Recognition of a charged helical surface by an antibody Fv

A protein surface rich in charged side chains poses a hard problem for a binder. Water already solvates these groups well, so whatever covers them must replace the lost hydrogen bonds and find additional grip on the hydrocarbon portions of the side chains. The target here, a YgiT-type zinc finger protein from Cyanophyceae, presents such a site, mostly helical and bordered by strand and loop residues.

Target sequence: MLPIDKCVVCNGNLLETNVTEIIKGGGNTATLKVKALVCQNCGERFYHADTIRRFETIKLKLEKQETQDLIPVGQSFEVA

Starting antibody Fv: VH: QVQLQESGGGLVNLGGSMTLSCVASGFKLSYYEMSWVRQTPEKTLELVAAIGAASGQKYYPDTLKGRVTISRDNAKKTLYLQMSSLNFEDTALYYCARDNSDGEYIEYWGQGTTVTVSS VL: DIELTQSPPSLPVSLGDQVSISCRSSQSLVGELGDNYLHWYLQKPGQSPKLVIYKASNRASGVPDRFSGSGSGTDFTLKISRVAAEDLGLYFCSQSVQILWTFGSGTKLEIK

This is the structural model for those sequences.
Amino acid sequence: MLPIDKCVVCNGNLLETNVTEIIKGGGNTATLKVKALVCQNCGERFYHADTIRRFETIKLKLEKQETQDLIPVGQSFEVA
Amino acid sequence: QVQLQESGGGLVNLGGSMTLSCVASGFKLSYYEMSWVRQTPEKTLELVAAIGAASGQKYYPDTLKGRVTISRDNAKKTLYLQMSSLNFEDTALYYCARDNSDGEYIEYWGQGTTVTVSS
Amino acid sequence: DIELTQSPPSLPVSLGDQVSISCRSSQSLVGELGDNYLHWYLQKPGQSPKLVIYKASNRASGVPDRFSGSGSGTDFTLKISRVAAEDLGLYFCSQSVQILWTFGSGTKLEIK
């Protein structure tokens, strides 16, 4: 459990659920499913510290172009 | 070889301000979470501030929010701690610290720089 | 804040003794990913702290195998099987299960 009882933004109730997060870096995008506490009033998402550290690690790997352990899932396009 | 060298400590008047510096070598400062941890005269260790690697997100204890600021200059390989409204409880040995690559624990500590608050 | 209670605060020993240092947490130190985020540091006299054990039971690089860590959840132990002179100093436990890390009050390992 996170050390918070209520949403720190709006004081709403929190529900633990799986969410998909998008991490961007180095011209790449990665997605992962993680547990979050989601405010039922405003939708704000809250994470355990080790989950936040995981996001930081993934972002740093993307910045360094270290993507060999990632599964390609599709293409992205820049609109001219 | 990882090295962390703090400076900027010394004697400061009650209510004053000061900035501590930590020069890092042997690693890229932008790749690691960094922190300032102080040791009181009673030998108690306290986190003062932390800064994330990729995000640069800054974290402070509630008791210090509003009067401390952590920052870094990656080009100069230097971490900073700015403190204002100093009181006697800020007298301590201040360490610069580097986490392991996953940000899970302190892997390296600097030598420390002493701040003494007097009236 | 998570409080870490170390016992004993002072531990007089003879060289060669087997000793244990306790760290108890006011809250579970198990993270969402399943790790125990409890770490041990040694501050030798006149020196900065150095990592000894990370994530409850893993020895840091260069730490002799006479050091071992155990425990999970709220109750953790550091053991030294044969205390050597270089093991003397101030031991701290620390938690990183929360963003804002806290430290135990310390255990001083010293010669009788």
């Amino acid at each position: 459990m996170l050390p918070i009882d209520k949403c720190v933004v709006c004081n709403g109730n929190l529900l633990e659920t799986n969410v998909t997060e998008i991490i961007k870096g180095g011209g790449n995008t990665a997605t992962l499913k993680v547990k979050a506490l989601v405010c039922q009033n405003c939708g704000e998402r809250f994470y355990h510290a080790d989950t936040i550290r995981r996001f930081e690690t993934i972002k740093l790997k993307l910045e360094k172009q270290e993507t060999q352990d990632l599964i390609p899932v599709g293409q992205s396009f820049e609109v001219a | 070889q990882v090295q962390l060298q703090e400076s900027g400590g010394g004697l400061v008047n009650l209510g004053g301000s000061m900035t501590l510096s930590c020069v890092a070598s042997g690693f890229k400062l932008s790749y690691y979470e960094m922190s300032w941890v102080r040791q009181t005269p009673e030998k108690t260790l306290e986190l003062v501030a932390a800064i994330g690697a990729a995000s640069g997100q800054k974290y402070y204890p509630d008791t210090l929010k509003g009067r401390v600021t952590i920052s870094r200059d990656n080009a100069k390989k230097t971490l900073y701690l700015q403190m204002s409204s100093l009181n006697f409880e800020d007298t301590a040995l201040y360490y610069c610290a580097r986490d392991n690559s996953d940000g899970e624990y302190i892997e390296y500590w600097g030598q420390g720089t002493t701040v003494t608050v007097s009236s | 804040d998570i409080e870490l209670t170390q016992s004993p605060p002072s531990l007089p020993v003879s060289l060669g003794d087997q000793v244990s240092i306790s760290c108890r947490s006011s809250q579970s130190l198990v993270g969402e990913l399943g790790d125990n985020y409890l770490h041990w540091y040694l501050q030798k006299p006149g020196q900065s702290p150095k990592l000894v054990i990370y994530k409850a039971s893993n020895r840091a690089s260069g730490v002799p195998d006479r050091f071992s860590g155990s425990g999970s959840g709220t109750d953790f132990t550091l053991k030294i099987s044969r205390v050597a002179a270089e093991d003397l100093g101030l031991y701290f436990c620390s938690q990183s299960v929360q963003i804002l890390w806290t430290f135990g009050s310390g255990t001083k390992l010293e010669i009788k």

All structures are models, and every binding outcome is a prediction drawn from them rather than a measurement. Residues are numbered sequentially along each chain, not by an antibody convention. Binder residues are labelled heavy or light, and the others belong to the target.

At the start, heavy Ala54 and Ser55 in CDR-H2 hydrogen-bond to target Glu56, while heavy Tyr31 rests against Leu60 and Lys64. Heavy Gly103 and light Ser96 make backbone hydrogen bonds with Arg53, and light Glu32, Leu33 and Tyr37 gather around Asp50. Each mutant is compared with the reference, the best design so far, which is initially this Fv.

Light Leu33 to Lys, in CDR-L1, is combined with light Gln98 to Leu, in CDR-L3. Predicted binding is much weaker. In the reference, Leu33 lies against target Asp50 and makes a backbone hydrogen bond to it, whereas Gln98 only grazes Pro3, Ala49 and Arg53. A lysine might pair with Asp50, but it would also bring positive charge near Arg54. The mutant has no reliable modelled position on the target, so neither replacement can be singled out.

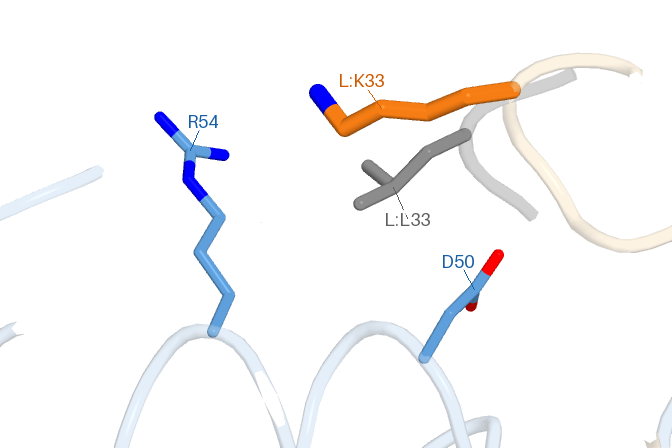
Light Leu33 to Lys near target Asp50 and Arg54, with the old side chain in gray, the new one in orange and target residues in blue. In every panel, a dashed line is a polar contact in that particular model; some don't hold up in repeat predictions, and the text doesn't count them.

Heavy Gly52 to Leu, in CDR-H2, is favored by the calculation. Glycine makes no steady contact with the target, while leucine reaches Glu56 and packs against it. Glutamate has methylene groups behind its carboxylate, and covering these is a plausible source of the gain. The advantage survives the loss of packing between heavy Tyr31 and Leu60 and between light Leu33 and Asp50. This mutant becomes the reference.

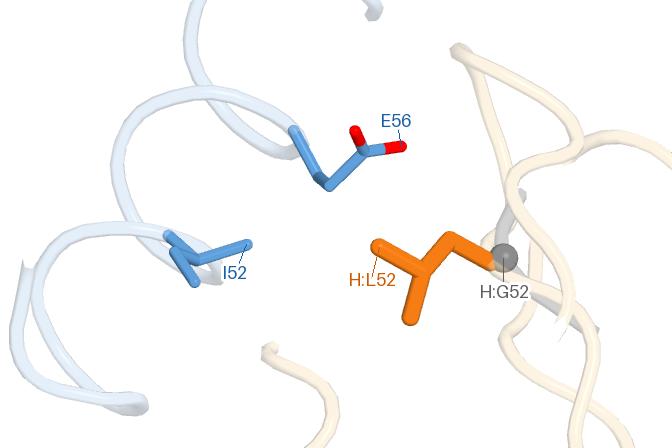
Heavy Gly52 to Leu, shown with target Ile52 and Glu56.

Heavy Ala54 to Phe with heavy Tyr59 to Trp, both in CDR-H2, is strongly disfavored by the calculation. Ala54 makes a backbone hydrogen bond to target Glu56 and fits against Lys59 and Leu60, while heavy Tyr59 only brushes target Ile52. A phenyl ring may be too large for a place where a methyl group already meets the helix. The mutant cannot be placed with confidence, however, and the tryptophan may share responsibility.

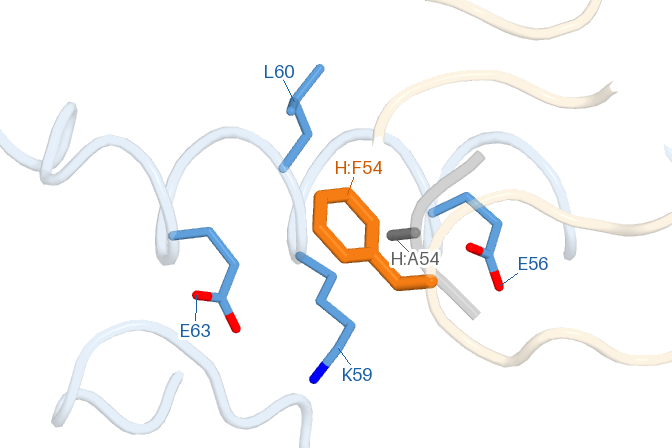
Heavy Ala54 to Phe, shown with target Glu56, Lys59, Leu60 and Glu63.

When heavy Tyr31 to Asn, in CDR-H1, accompanies heavy Ser55 to Met, predicted binding is far weaker. The tyrosine had packed on target Lys64, and the serine had bonded to Glu56 through both backbone and side chain. Asparagine offers less surface than an aromatic ring, and methionine has no hydroxyl to offer a carboxylate. Either loss could matter, and no dependable complex emerges to distinguish them.

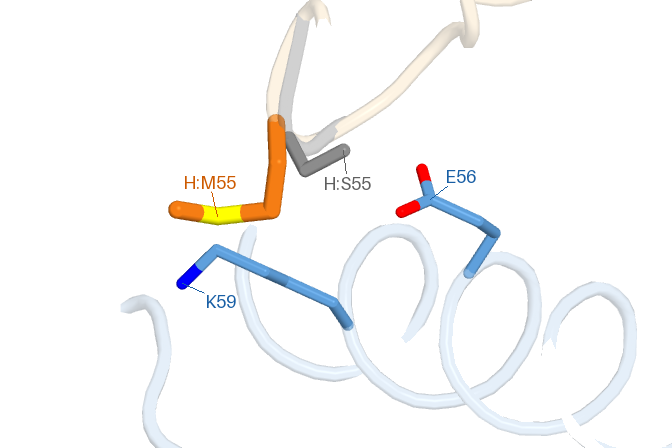
Heavy Ser55 to Met, shown with target Glu56 and Lys59.

Heavy Gly103 to Glu, in CDR-H3, is paired with light Glu32 to Lys, and the calculation disfavors the pair by a wide margin. Gly103 approaches target Arg53 closely enough for a backbone hydrogen bond, which may leave little room for a side chain. Light Glu32 forms a salt bridge with Lys35 and hydrogen-bonds to His48 and Asp50. Reversing its charge could relieve repulsion from nearby Glu16, but would oppose Lys35. These remain inferences, since the mutant's binding geometry is unresolved.

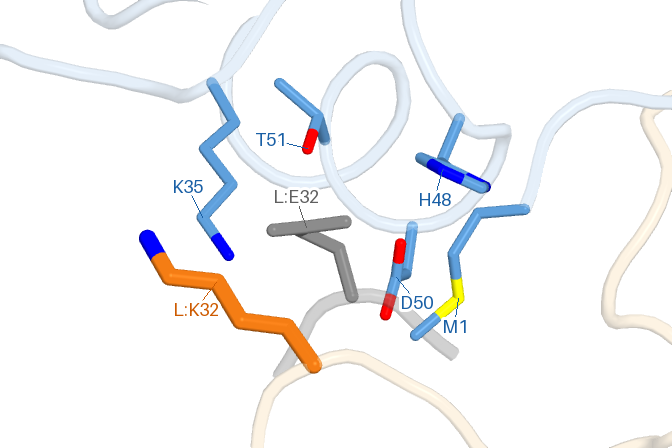
Light Glu32 to Lys, laid onto the reference pose, with target Lys35, His48, Asp50 and Thr51.

With heavy Ala53 to Pro and heavy Ser55 to Thr, predicted binding is stronger. Proline packs on target Glu56, which alanine had scarcely reached. Threonine preserves the hydrogen bonds of serine and adds packing on the same glutamate, and the intervening heavy Ala54 now presses on it too. Proline may also stiffen the loop in a suitable shape. The separate contributions are unknown, and both replacements pass into the new reference.

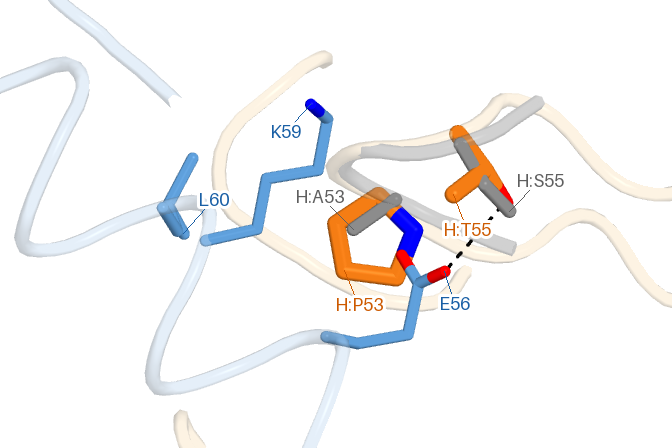
Heavy Ser55 to Thr and Ala53 to Pro, shown with target Glu56, Lys59 and Leu60.

Heavy Pro53 to His with heavy Ala54 to Glu gives much weaker predicted binding. Both original residues pack on target Glu56, and the alanine also touches Lys59 and Leu60. The mutant settles into no convincing arrangement. Histidine gives up the constraint of the proline ring, and glutamate brings a negative charge close to Glu56 and Glu63, so either could disturb the loop's fit.

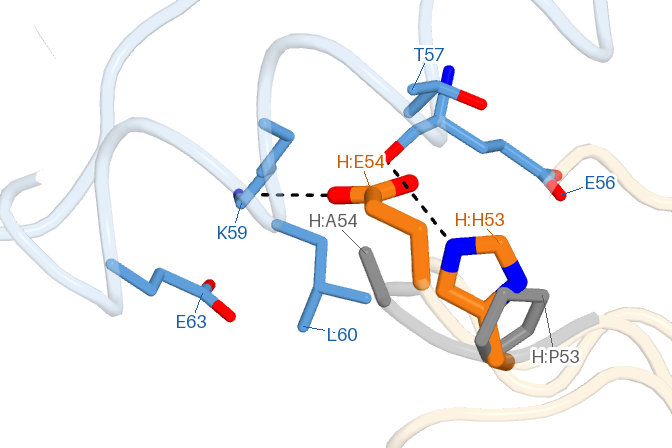
Heavy Ala54 to Glu and Pro53 to His, shown with target Glu56, Thr57, Lys59, Leu60 and Glu63.

The calculation strongly disfavors heavy Ala54 to Asn combined with heavy Gly103 to Asp. Both original residues are small and make backbone hydrogen bonds, to target Glu56 and Arg53 respectively. An acid near an arginine looks attractive, but charge pairing requires room and suitable geometry. Crowding at either position is possible, although the modelled complex is too uncertain to show it.

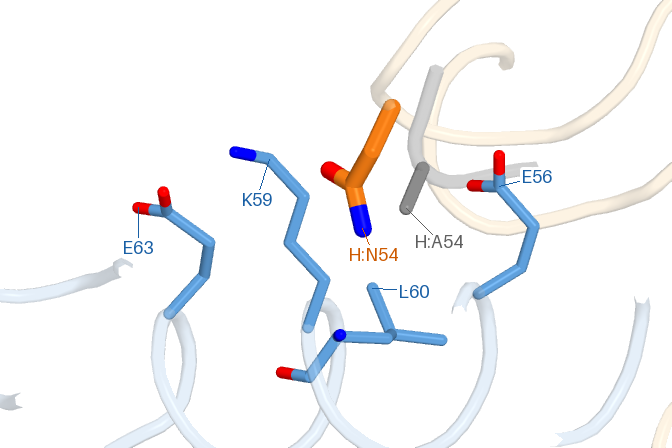
Heavy Ala54 to Asn, shown with target Glu56, Lys59, Leu60 and Glu63.

For heavy Pro53 to His together with light Leu33 to Lys, predicted binding is far weaker. Histidine keeps the packing on target Glu56 and extends it to Leu60. Lysine keeps the backbone hydrogen bond to Asp50 but gives up the packing that leucine has regained in the current reference, and it forms no salt bridge in return. These modest changes do not explain so large a decline. Each replacement has appeared in another disfavored pair, but neither has been examined alone.

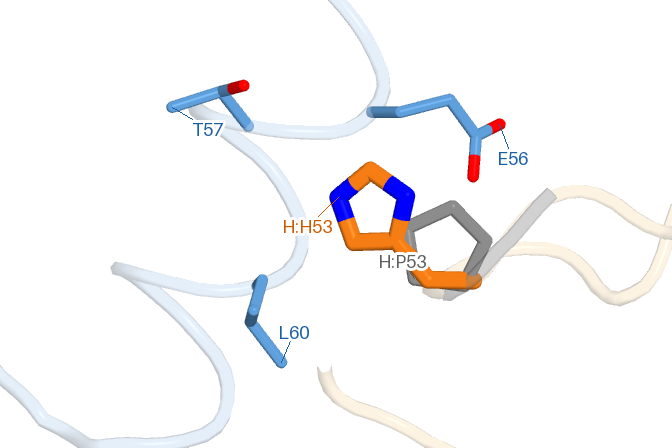
Heavy Pro53 to His, shown with target Glu56, Thr57 and Leu60.

Heavy Thr55 to Lys, on its own, is strongly disfavored by the calculation. Threonine both hydrogen-bonds to target Glu56 and packs against it, and with lysine the Fv has no well-defined placement. Opposite charge is evidently not enough. The likely requirement is a hydroxyl held close to the backbone, as in serine or threonine, whereas lysine carries its amine much farther out and may be repelled by target Lys59.

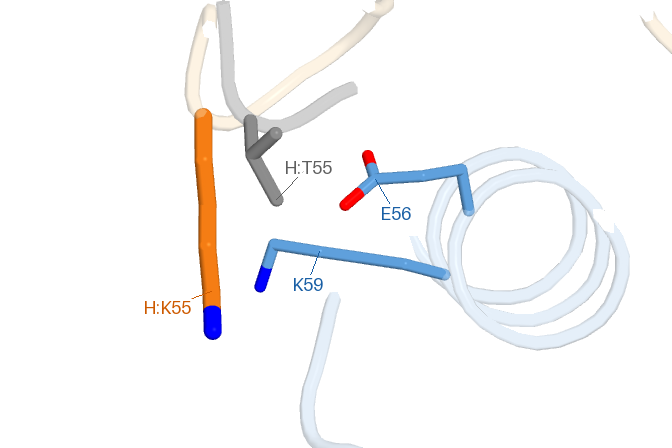
Heavy Thr55 to Lys, shown with target Glu56 and Lys59.

With heavy Ala54 to Gly, predicted binding is weaker. The backbone hydrogen bond to target Glu56 remains, but packing on Glu56, Lys59 and Leu60 disappears. This isolates the alanine methyl group, which appears to fill a small space against the helix, although the greater flexibility of glycine may add to the cost.

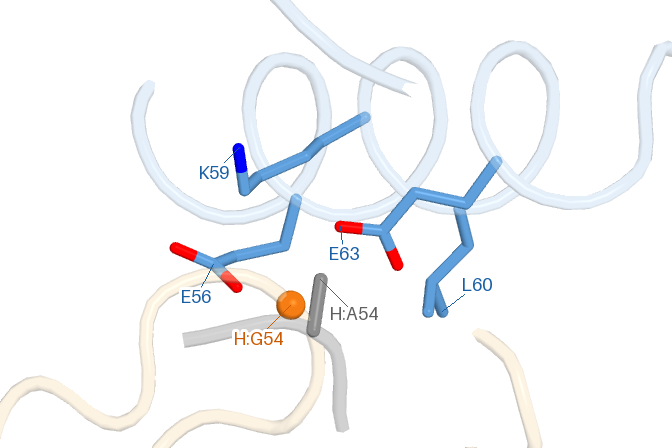
Heavy Ala54 to Gly, shown with target Glu56, Lys59, Leu60 and Glu63.

Light Leu33 to Tyr with light Gln98 to Glu is favored by the calculation. Tyrosine retains the packing on target Asp50 and, while losing the backbone hydrogen bond to it, forms hydrogen bonds with Thr51 and Arg54. A ring tipped with a hydroxyl can both cover a surface and satisfy polar groups at its edge. Glu98 remains peripheral, skimming Pro3, Ala49 and Arg53. The contacts point toward the tyrosine, but the glutamate could help through longer-range attraction to Arg53. The reference now takes on both.

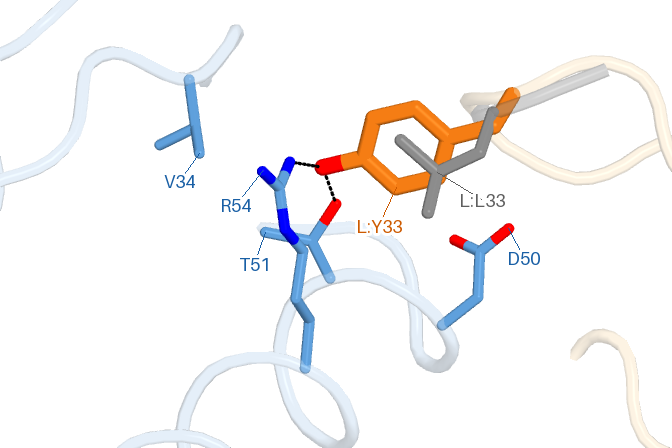
Light Leu33 to Tyr, shown with target Val34, Asp50, Thr51 and Arg54.

Heavy Leu52 to Ile and light Glu98 to Thr together make predicted binding much weaker. Leucine had packed on target Glu56, and the glutamate had only glancing contacts. Isoleucine branches closer to the backbone and may not reproduce leucine's fit, while threonine removes a negative charge near Arg53. With no trustworthy structure for the mutant, the size of the effect is unexplained.

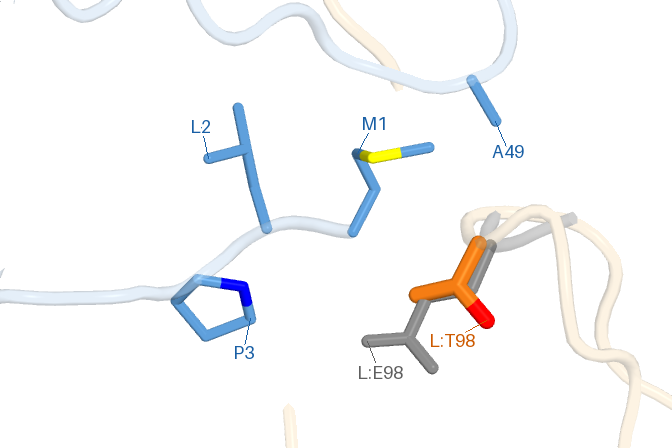
Light Glu98 to Thr, shown with target Met1, Leu2, Pro3 and Ala49.

Heavy Ala54 to Gly, now made in the reference carrying light Tyr33 and Glu98, is disfavored by the calculation. As before, the backbone bond to target Glu56 persists while packing on Glu56, Lys59 and Leu60 is lost. The methyl group thus seems useful with either version of the light chain.

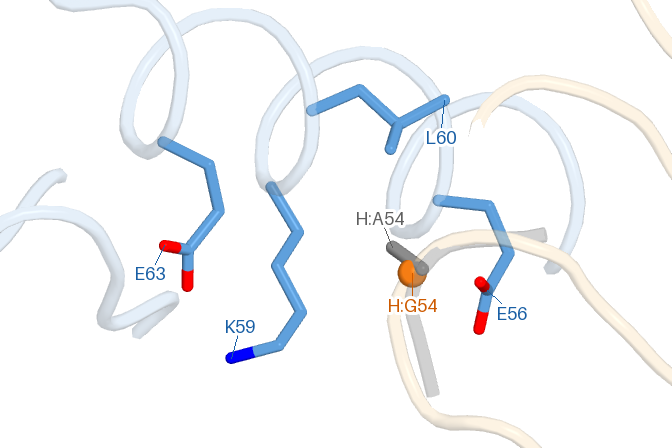
Heavy Ala54 to Gly in the updated Fv, shown with target Glu56, Lys59, Leu60 and Glu63.

Heavy Tyr31 to Val is combined with light Ile99 to Tyr, in CDR-L3, and predicted binding is far weaker. Valine only just reaches target Leu60 and Lys64, where tyrosine had packed on Lys64. The new light Tyr99 keeps isoleucine's contact with Ala49 and adds Ile52. The added contact may fail to repay the loss at Lys64, or the larger ring may itself fit poorly.

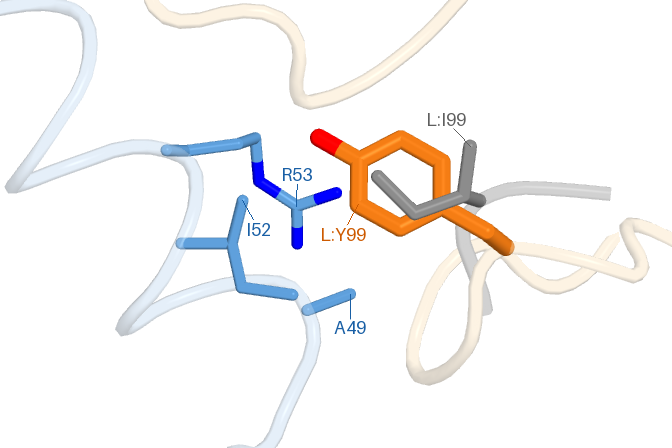
Light Ile99 to Tyr, shown with target Ala49, Ile52 and Arg53.

The best design overall carries heavy Leu52, Pro53 and Thr55 with light Tyr33 and Glu98. Its predicted binding is much stronger than that of the starting Fv, and its modelled interface, which also shows a salt bridge from heavy Glu33 to target Arg53, is of moderate confidence.

Final antibody Fv: VH: QVQLQESGGGLVNLGGSMTLSCVASGFKLSYYEMSWVRQTPEKTLELVAAILPATGQKYYPDTLKGRVTISRDNAKKTLYLQMSSLNFEDTALYYCARDNSDGEYIEYWGQGTTVTVSS VL: DIELTQSPPSLPVSLGDQVSISCRSSQSLVGEYGDNYLHWYLQKPGQSPKLVIYKASNRASGVPDRFSGSGSGTDFTLKISRVAAEDLGLYFCSQSVEILWTFGSGTKLEIK

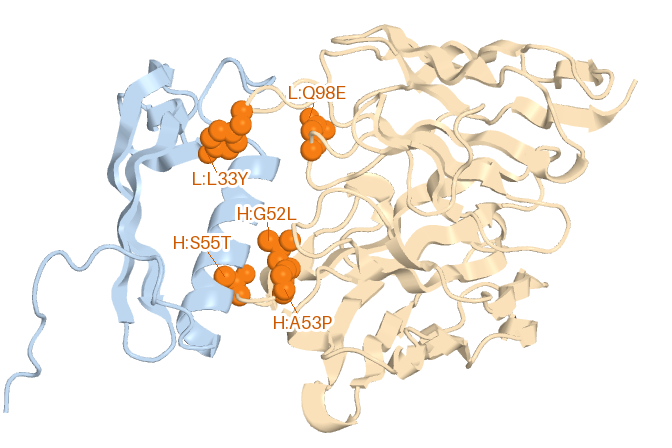
The whole final complex, with the target in pale blue, the binder in pale orange and side chains that differ from the start as orange spheres.

The predictions favor a binder that grips target Glu56 and Asp50 with close packing and neutral hydrogen-bonding groups, while holding Arg53 between them. Around Glu56 they favor leucine at heavy position 52, proline at 53, alanine at 54 and a short hydroxyl-bearing side chain at 55. Around Asp50 they favor light Tyr33, which reaches Thr51 and Arg54, alongside the unchanged light Glu32 and Tyr37. The preferred design also keeps heavy Tyr31 against Lys64, heavy Gly103 and light Ser96 at Arg53, and light Ile99 on Ala49, and it has glutamate at peripheral light position 98.

The clearest changes to avoid are lysine at heavy 55 and glycine at heavy 54. Larger side chains at heavy 54, acids at heavy 103, smaller residues at heavy 31, histidine at heavy 53 and lysine at light 32 or 33 are suspect, although they appear only in paired replacements. On this charged surface, the calculations appear to reward a close fit more reliably than an added opposite charge.